Engineer: The target is a B12-binding domain-containing protein from Candidatus Hakubella thermalkaliphila, possibly a single domain: MKVLLIYFDFPGDPKSLLEGWGFYSEGLASISAVLKQNKHNVSLLHLIKDISKEEFLLKIEKEKPDLIGFSFATTTFYRLSNYVKWIKMKFNIPIICGGYHPTLAPEEVLNIKEVDMVCIGEGEYPMLELCNKIEKKENYEYIDSLYVKTKDGIIKNKIRPLIENFTSTLRK

The starting nanobody, numbered sequentially along its chain, is: QVQLQESGGGLVQAGGSLRLSCAASGSIDPYDNWTWYRQAPGKQREWVATMFYYGATNYASSVEGRFTLSRDNAKNTVYLQMNSLKPEDTAVYYCNLISFRDSYWGQGTQVTVSS

This is the structural model for those sequences.
């Protein structure tokens, strides 16, 4: 399936706050590698400045993703709400948020009505399991490290332990 | 495989109320969102309101406080309660069910608000 990963990297933003999925070394690259190695298509949208609603929606329409992931730190969180609102006015693509701020303040992120899920901590295997379940049309509400909105409330799954098989997955 | 039928439109005087219904036939994905749009003569279609699968609602600023979404899960039906209607609310109102990549539209229902 096709995954679009979007991250905010504006020149004026403090870069030390972009942890987890983003700024620190191989976060998004590591997620992308794990997903690609397991036959998923991954595209990255690197936002270095705000873009218009029209330009953003054209990028989404061109990419035709099955899942959209946003990665952001606390200082870039305020940028999220417009982009997810624009998506949900035209598409019902699942939206998951990860990175430093979603890990520290998952409920605050989930208070944004257009956000479906939050990934807590490292995203490689939670994202892989999510992608596999969406592709197979299986229930994905019970994936470790995900907080998931449902019609009955928020399901807060257990935090996934250390990634022990990461190196062996990448070697393939 | 999903068909949508709007009802409840009509002619009403300014300050009046109408309740629109959108009933779905067929199998509904529990993660679908319900959306209302409207199109006035000579204007582009505009978003009115969204009901998310988990029950949250959003409204366009032009209708917030006057329009209210509700749902009857047993009937697979969403309602748009429109109060304090104004002549600028005159439009064809369309129900839209947005699934993952599929979108289902009703035929629309005319709302006319006279002064």
């Amino acid at each position: 399936m096709k995954v679009l990963l979007i991250y905010f990297d504006f020149p004026g933003d403090p870069k030390s706050l972009l942890e987890g999925w983003g700024f620190y070394s191989e976060g998004l690259a590591s997620i992308s590698a794990v997903l690609k190695q397991n036959k998923h298509n991954v595209s990255l949208l690197h936002l270095i400045k705000d873009i218009s609603k029209e330009e953003f929606l054209l990028k989404i329409e061109k990419e035709k993703p099955d899942l959209i992931g946003f990665s952001f730190a606390t200082t870039t969180f305020y940028r999220l709400s417009n982009y997810v609102k624009w998506i949900k006015m035209k598409f019902n693509i699942p939206i998951i948020c990860g990175g430093y701020h979603p890990t520290l303040a998952p409920e605050e992120v989930l208070n944004i009505k257009e956000v479906d899920m939050v990934c807590i901590g490292e995203g490689e295997y939670p994202m892989l399991e999510l992608c596999n379940k969406i592709e197979k049309k299986e229930n994905y509400e019970y994936i470790d490290s995900l907080y998931v909105k449902t019609k009955d409330g928020i399901i807060k799954n257990k935090i996934r332990p250390l990634i022990e098989n990461f190196t062996s997955t990448l070697r393939k | 495989q999903v068909q949508l039928q709007e009802s409840g439109g009509g002619l009403v005087q300014a300050g009046g109320s109408l309740r629109l219904s959108c009933a779905a036939s067929g199998s509904i994905d529990p993660y679908d969102n319900w959306t209302w749009y409207r199109q006035a003569p000579g204007k582009q279609r505009e978003w009115v309101a969204t009901m998310f699968y988990y029950g949250a609602t959003n409204y366009a600023s032009s209708v917030e406080g006057r329009f209210t979404l509700s749902r009857d899960n047993a009937k697979n039906t969403v309602y748009l309660q429109m109060n304090s209607l104004k002549p600028e609310d005159t439009a064809v109102y369309y129900c839209n069910l947005i699934s993952f990549r599929d979108s289902y539209w009703g035929q629309g229902t005319q709302v006319t608000v006279s002064s």

Where does it sit?

Analyst: Against a lysine-rich target surface: a helix bearing Lys85, Lys88, Met89 and Lys90, a strand bearing Lys149, and loops bearing Asp66, Asn92, Lys113, Glu114, Asp116 and Glu141. Every structure and binding effect here comes from computation, not experiment.

Engineer: Each variant builds on the best design so far and is compared with it. How would you classify p.Asp29Ser/p.Ala56Gly?

Analyst: Affinity-enhancing in the prediction, so both edits stay. CDR1 position 29 has no steady target contact either way, and CDR2 position 56 stops packing against target Lys113. The contacts don't explain the gain.

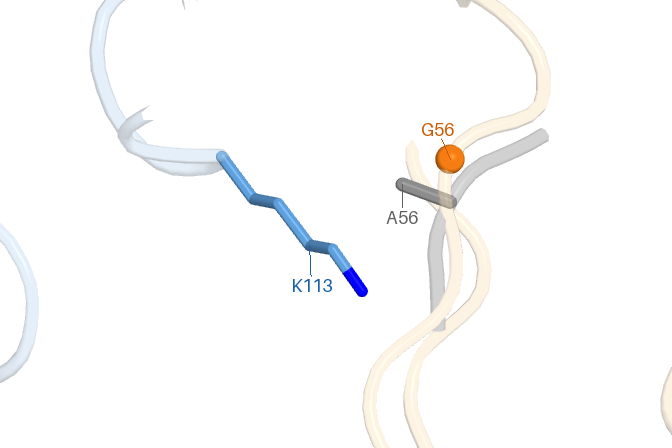
Position 56 in p.Ala56Gly beside target Lys113, with the old side chain gray, the new orange and target residues blue. Only one of the repeated predictions is pictured each time, with dashes for its possible hydrogen bonds; some don't hold up in repeat predictions, and the text doesn't count them.

Engineer: Does p.Tyr31Ile/p.Asp32Tyr improve binding?

Analyst: No, predicted binding declines. In CDR1, Tyr31 hydrogen-bonds to target Glu141, rests against Tyr140 and bonds through its backbone to Asn92. Isoleucine only grazes the target, as does either residue at 32. Losing Tyr31's bonds is the likely cost, though neither edit is isolated.

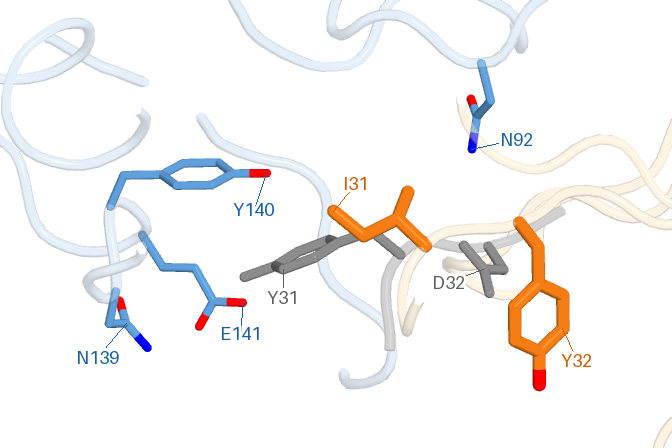
The p.Tyr31Ile/p.Asp32Tyr edits near target Asn92, Tyr140 and Glu141.

Engineer: Does p.Tyr54Phe make a weaker binder?

Analyst: Yes, much weaker by prediction, with no reliable placement on the target. CDR2's Tyr54 lies against target Lys113, Lys149 and Thr150, hydrogen-bonding to Lys149 and the Lys113 backbone. Phenylalanine lacks only the hydroxyl, which suggests those bonds anchor the loop.

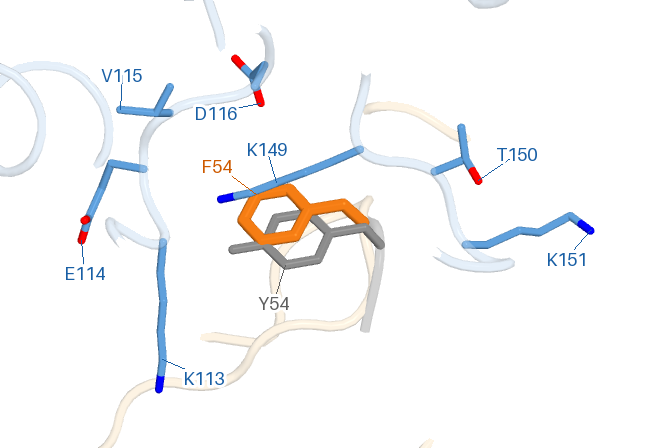
The p.Tyr54Phe variant overlaid on the earlier pose, near target Lys113 and Lys149.

Engineer: How does p.Tyr54Glu classify?

Analyst: Strongly affinity-reducing, as modelled. Glutamate might seem suited to lysines, but it only packs against target Lys149 and makes neither hydrogen bond. This pocket apparently wants ring and hydroxyl together.

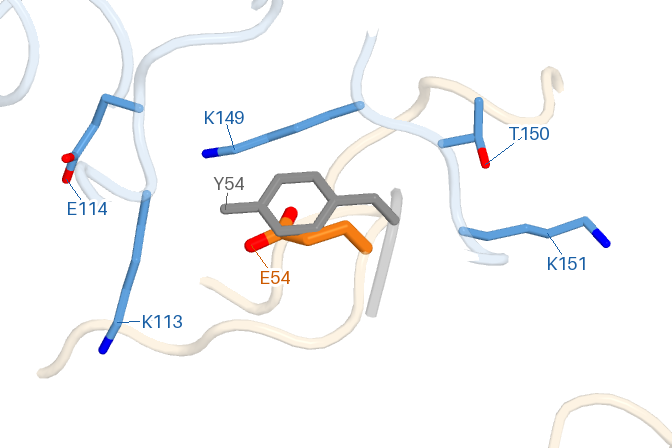
The p.Tyr54Glu edit near target Lys113 and Lys149.

Engineer: Is binding improved with p.Asn58Tyr?

Analyst: No, it is expected to decline. CDR2's Asn58 hydrogen-bonds to target Glu114, whereas tyrosine leans on Lys113. Binder Thr57 also loses its backbone bond to that lysine. The ring seems a poor substitute for a compact polar partner.

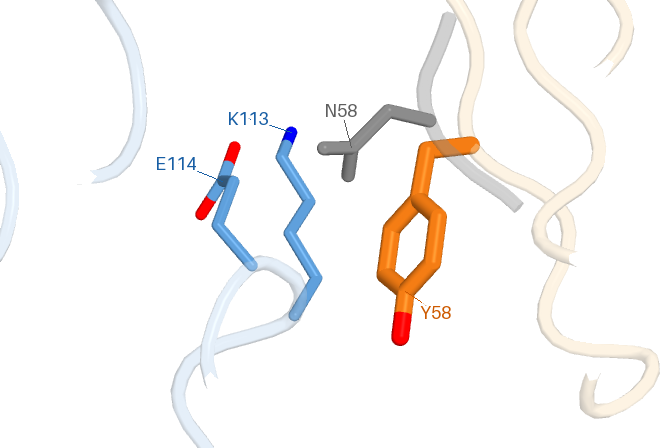
The p.Asn58Tyr edit beside target Lys113 and Glu114.

Engineer: Would p.Asn58Gly/p.Ser99Asn/p.Arg101Gly weaken binding?

Analyst: Yes, greatly in the prediction, which finds no trustworthy pose. The glycines remove Asn58's bond to target Glu114 and CDR3 Arg101's salt bridge to target Asp66, plus its bonds to the Lys64 and Pro65 backbone. Ser99 only brushes the target. The losses may add up, but cannot be separated.

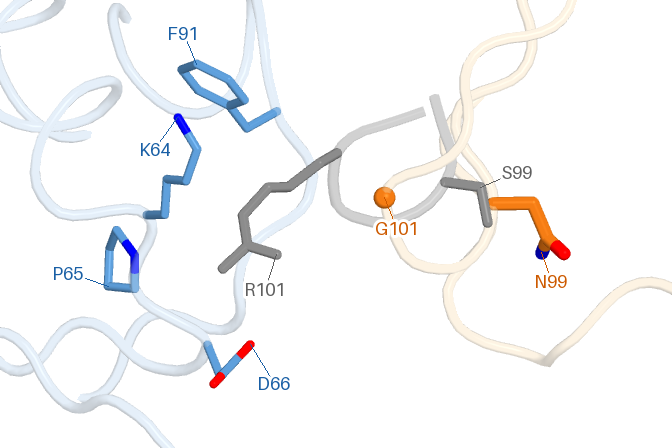
The p.Ser99Asn/p.Arg101Gly edits overlaid on the earlier pose, near target Lys64, Pro65 and Asp66.

Engineer: What class is p.Ser29Asp/p.Ile98Lys/p.Ser99Thr?

Analyst: Predicted affinity-enhancing, and all three carry forward, restoring Asp29. In CDR3, Ile98 packs against target Phe91 and Asn92. Lysine keeps the Phe91 contact and reaches Lys90, hydrogen-bonding to its backbone. Framework Trp47 gains contact with target Lys85, although binder Phe100 and Arg101 lose bonds to the target backbone. Positions 29 and 99 contribute little or no contact, so lysine is a plausible but unproven cause.

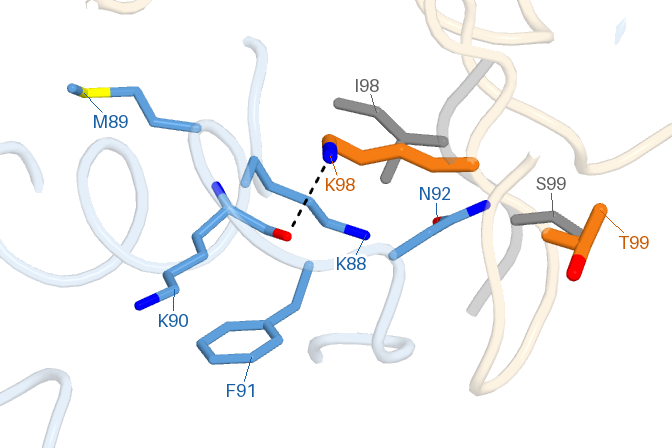
The p.Ile98Lys/p.Ser99Thr edits near target Lys90, Phe91 and Asn92.

Engineer: Does p.Tyr31Val/p.Tyr59Pro bind better?

Analyst: No, computed binding falls sharply, leaving no dependable pose. Valine cannot reproduce Tyr31's side-chain bond to target Glu141. CDR2's Tyr59 only skims target Lys85, but proline could distort the binder backbone there.

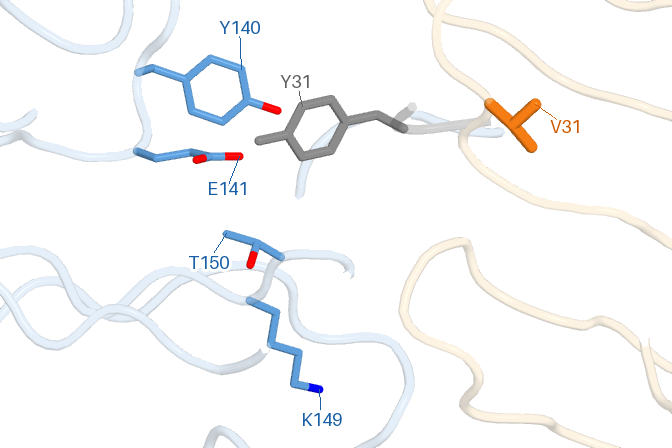
The p.Tyr31Val edit overlaid on the earlier pose, near target Tyr140 and Glu141.

Engineer: Is p.Phe52Leu/p.Thr99Ser/p.Phe100Leu weaker?

Analyst: Yes, it is predicted to be weaker. CDR2's Leu52 meets the same target residues as phenylalanine: Lys88, Lys113 and Glu114. CDR3's Leu100 trades target Pro94 for Ile93, while position 99 stays peripheral. Binder Tyr53 loses its bond to target Asp116, although Tyr54 gains contacts. Leucines may fill these surfaces less well than rings.

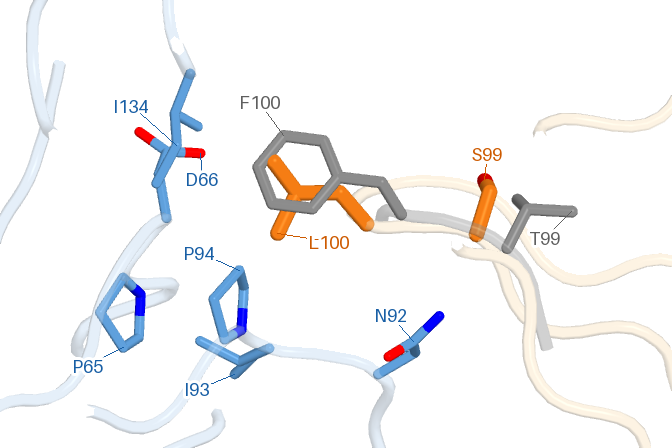
The p.Thr99Ser/p.Phe100Leu edits near target Asp66, Asn92, Ile93 and Pro94.

Engineer: How would you class p.Tyr31Glu/p.Thr57Val/p.Lys98Leu?

Analyst: Strongly affinity-reducing in the model, with no convincing placement. Glu31 would face the like-charged target Glu141, and Leu98 lacks the amine for bonding to the target Lys90 backbone. Thr57 bonds through its own backbone, so valine's effect is less clear. No edit can be singled out.

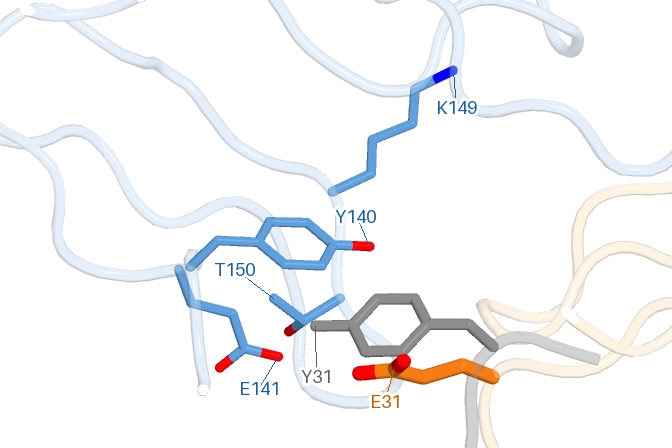
The p.Tyr31Glu edit overlaid on the earlier pose, near target Tyr140 and Glu141.

Engineer: Any improvement from p.Tyr53Trp/p.Tyr54Asn/p.Phe100Leu?

Analyst: No, predicted binding drops steeply and the pose is uncertain. CDR2's Tyr53 hydrogen-bonds to target Asp116 and the Lys149 backbone. Replacing both tyrosines probably dismantles that polar network, though the smaller Leu100 may contribute.

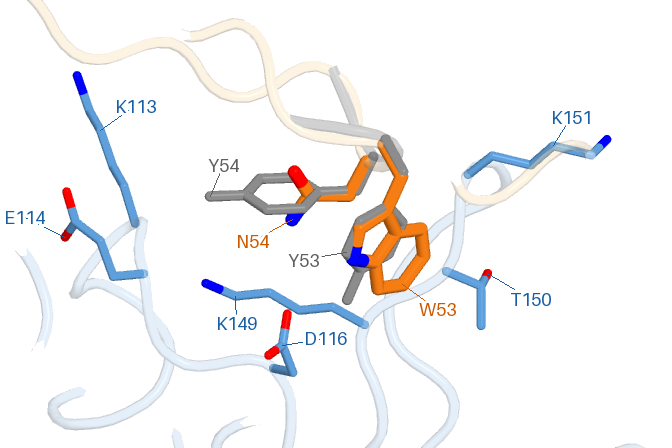
The p.Tyr53Trp/p.Tyr54Asn edits overlaid on the earlier pose, near target Lys113, Asp116 and Lys149.

Engineer: Does p.Tyr31Met weaken it?

Analyst: Yes, the modelled binder is far weaker. Methionine keeps the backbone bond to target Asn92 and the packing against Tyr140, but loses Glu141 entirely. New packing by binder Lys98 and Phe100 doesn't compensate. This lone edit suggests that hydrophobic bulk cannot replace Tyr31's hydroxyl-bearing ring.

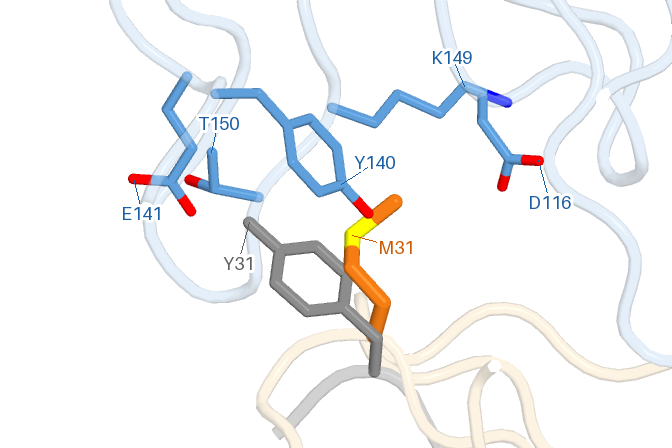
The p.Tyr31Met edit beside target Tyr140 and Glu141.

Engineer: Which class fits p.Tyr59Ile/p.Thr99Glu?

Analyst: Markedly affinity-reducing, by prediction. Position 59 loses its faint touch on target Lys85, and position 99 grazes target Lys137 instead of Asn92. Packing shifts a little elsewhere, but the contacts don't account for so large a drop.

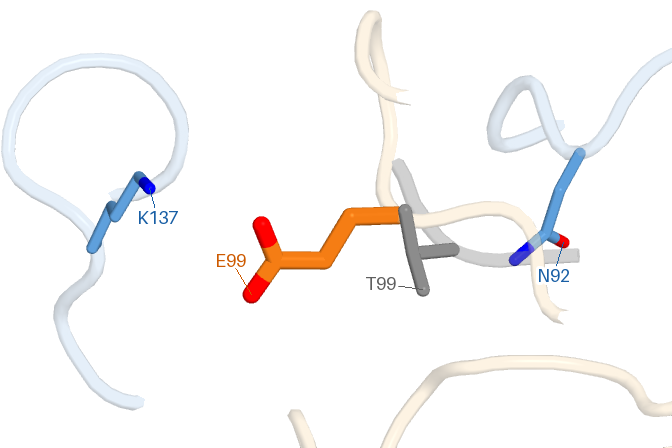
The p.Thr99Glu edit near target Asn92 and Lys137.

Engineer: Does binding improve with p.Trp34Met/p.Phe52Leu?

Analyst: No, it is computed to decline heavily. Leu52 keeps target Lys88 and Lys113 but loses Glu114. CDR1 position 34 has no steady target contact either way, so the tryptophan may support the nanobody's own structure.

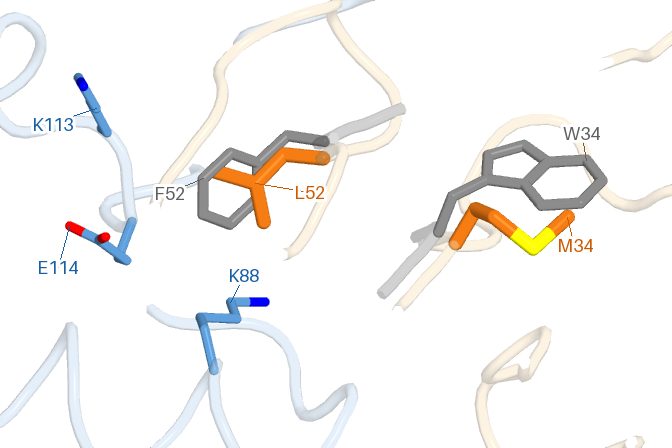
The p.Trp34Met/p.Phe52Leu edits, shown with target Lys88, Lys113 and Glu114.

Engineer: Is p.Pro30Arg a weaker binder?

Analyst: Not weaker; predicted stronger, in fact, and the edit stays. CDR1's Pro30 has no steady target contact, whereas arginine forms a salt bridge with target Glu141, which Tyr31 still bonds to. Binder Phe100 also shifts from target Asp66 toward Asn92 and Tyr140. The added charge pair probably explains the gain.

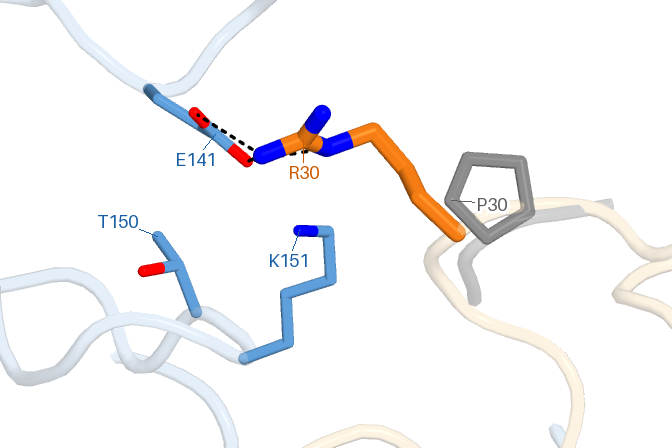
The p.Pro30Arg edit near target Glu141.

Engineer: How do you classify p.Phe52Trp/p.Tyr59Glu?

Analyst: Strongly affinity-reducing, as computed. Trp52 keeps phenylalanine's partners, and binder Arg30 and Asp32 gain salt bridges to target Asp152 and Lys151. However, binder Asn58 loses its bond to target Glu114, and both Trp47 and position 59 lose target Lys85. The larger ring may unsettle the fit, or losing Tyr59 may matter.

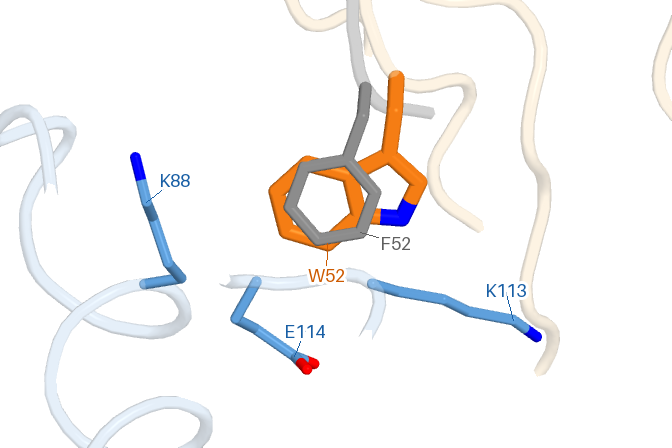
The p.Phe52Trp edit among target Lys88, Lys113 and Glu114.

Engineer: Is binding better with p.Phe52Asn/p.Tyr53Phe/p.Arg101Tyr?

Analyst: No, it is predicted to be far poorer, without a credible pose. The edits remove Phe52's ring, Tyr53's hydroxyl near target Asp116, and Arg101's charge opposite target Asp66. Any of these could be responsible.

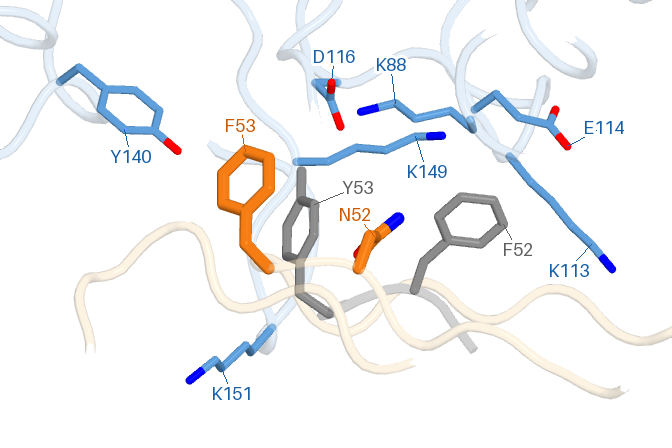
The p.Phe52Asn/p.Tyr53Phe edits overlaid on the earlier pose, near target Lys88, Lys113, Asp116 and Lys149.

Engineer: Which design is best overall?

Analyst: The one carrying p.Pro30Arg/p.Ala56Gly/p.Ile98Lys/p.Ser99Thr, predicted to bind far better than the start, with a confidently modelled interface: QVQLQESGGGLVQAGGSLRLSCAASGSIDRYDNWTWYRQAPGKQREWVATMFYYGGTNYASSVEGRFTLSRDNAKNTVYLQMNSLKPEDTAVYYCNLKTFRDSYWGQGTQVTVSS

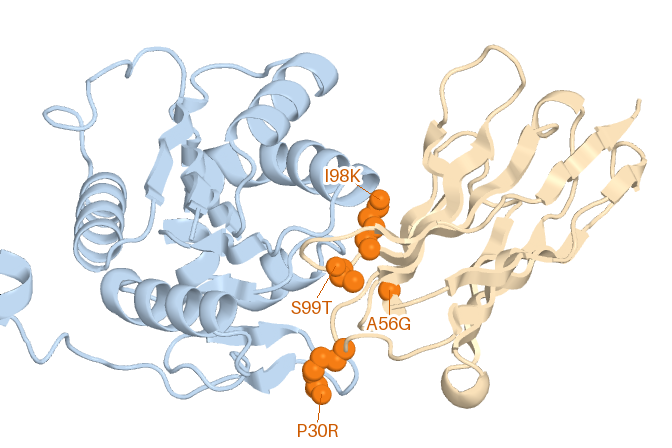
The final complex, with the target pale blue, the binder pale orange and side chains differing from the start as orange spheres.

Engineer: What does this target want from a binder?

Analyst: The predictions favor tyrosines that both pack and hydrogen-bond: Tyr31 at target Glu141, Tyr54 between target Lys113 and Lys149, and, on less direct evidence, Tyr53 at target Asp116. They favor Arg30 opposite target Glu141 and compact, polar Asn58 beside target Glu114.

Combined edits give more tentative support to Arg101 opposite target Asp66, Lys98 reaching the target Lys90 backbone, and phenylalanines at 52 and 100. Framework Tyr37 and Trp47 hold target Met89 but are untested.

The predictions argue against trading those tyrosines for purely hydrophobic or acidic residues, or putting a bulky ring at 58. They also caution against treating binder Trp34 and Tyr59 as dispensable just because they make little or no target contact.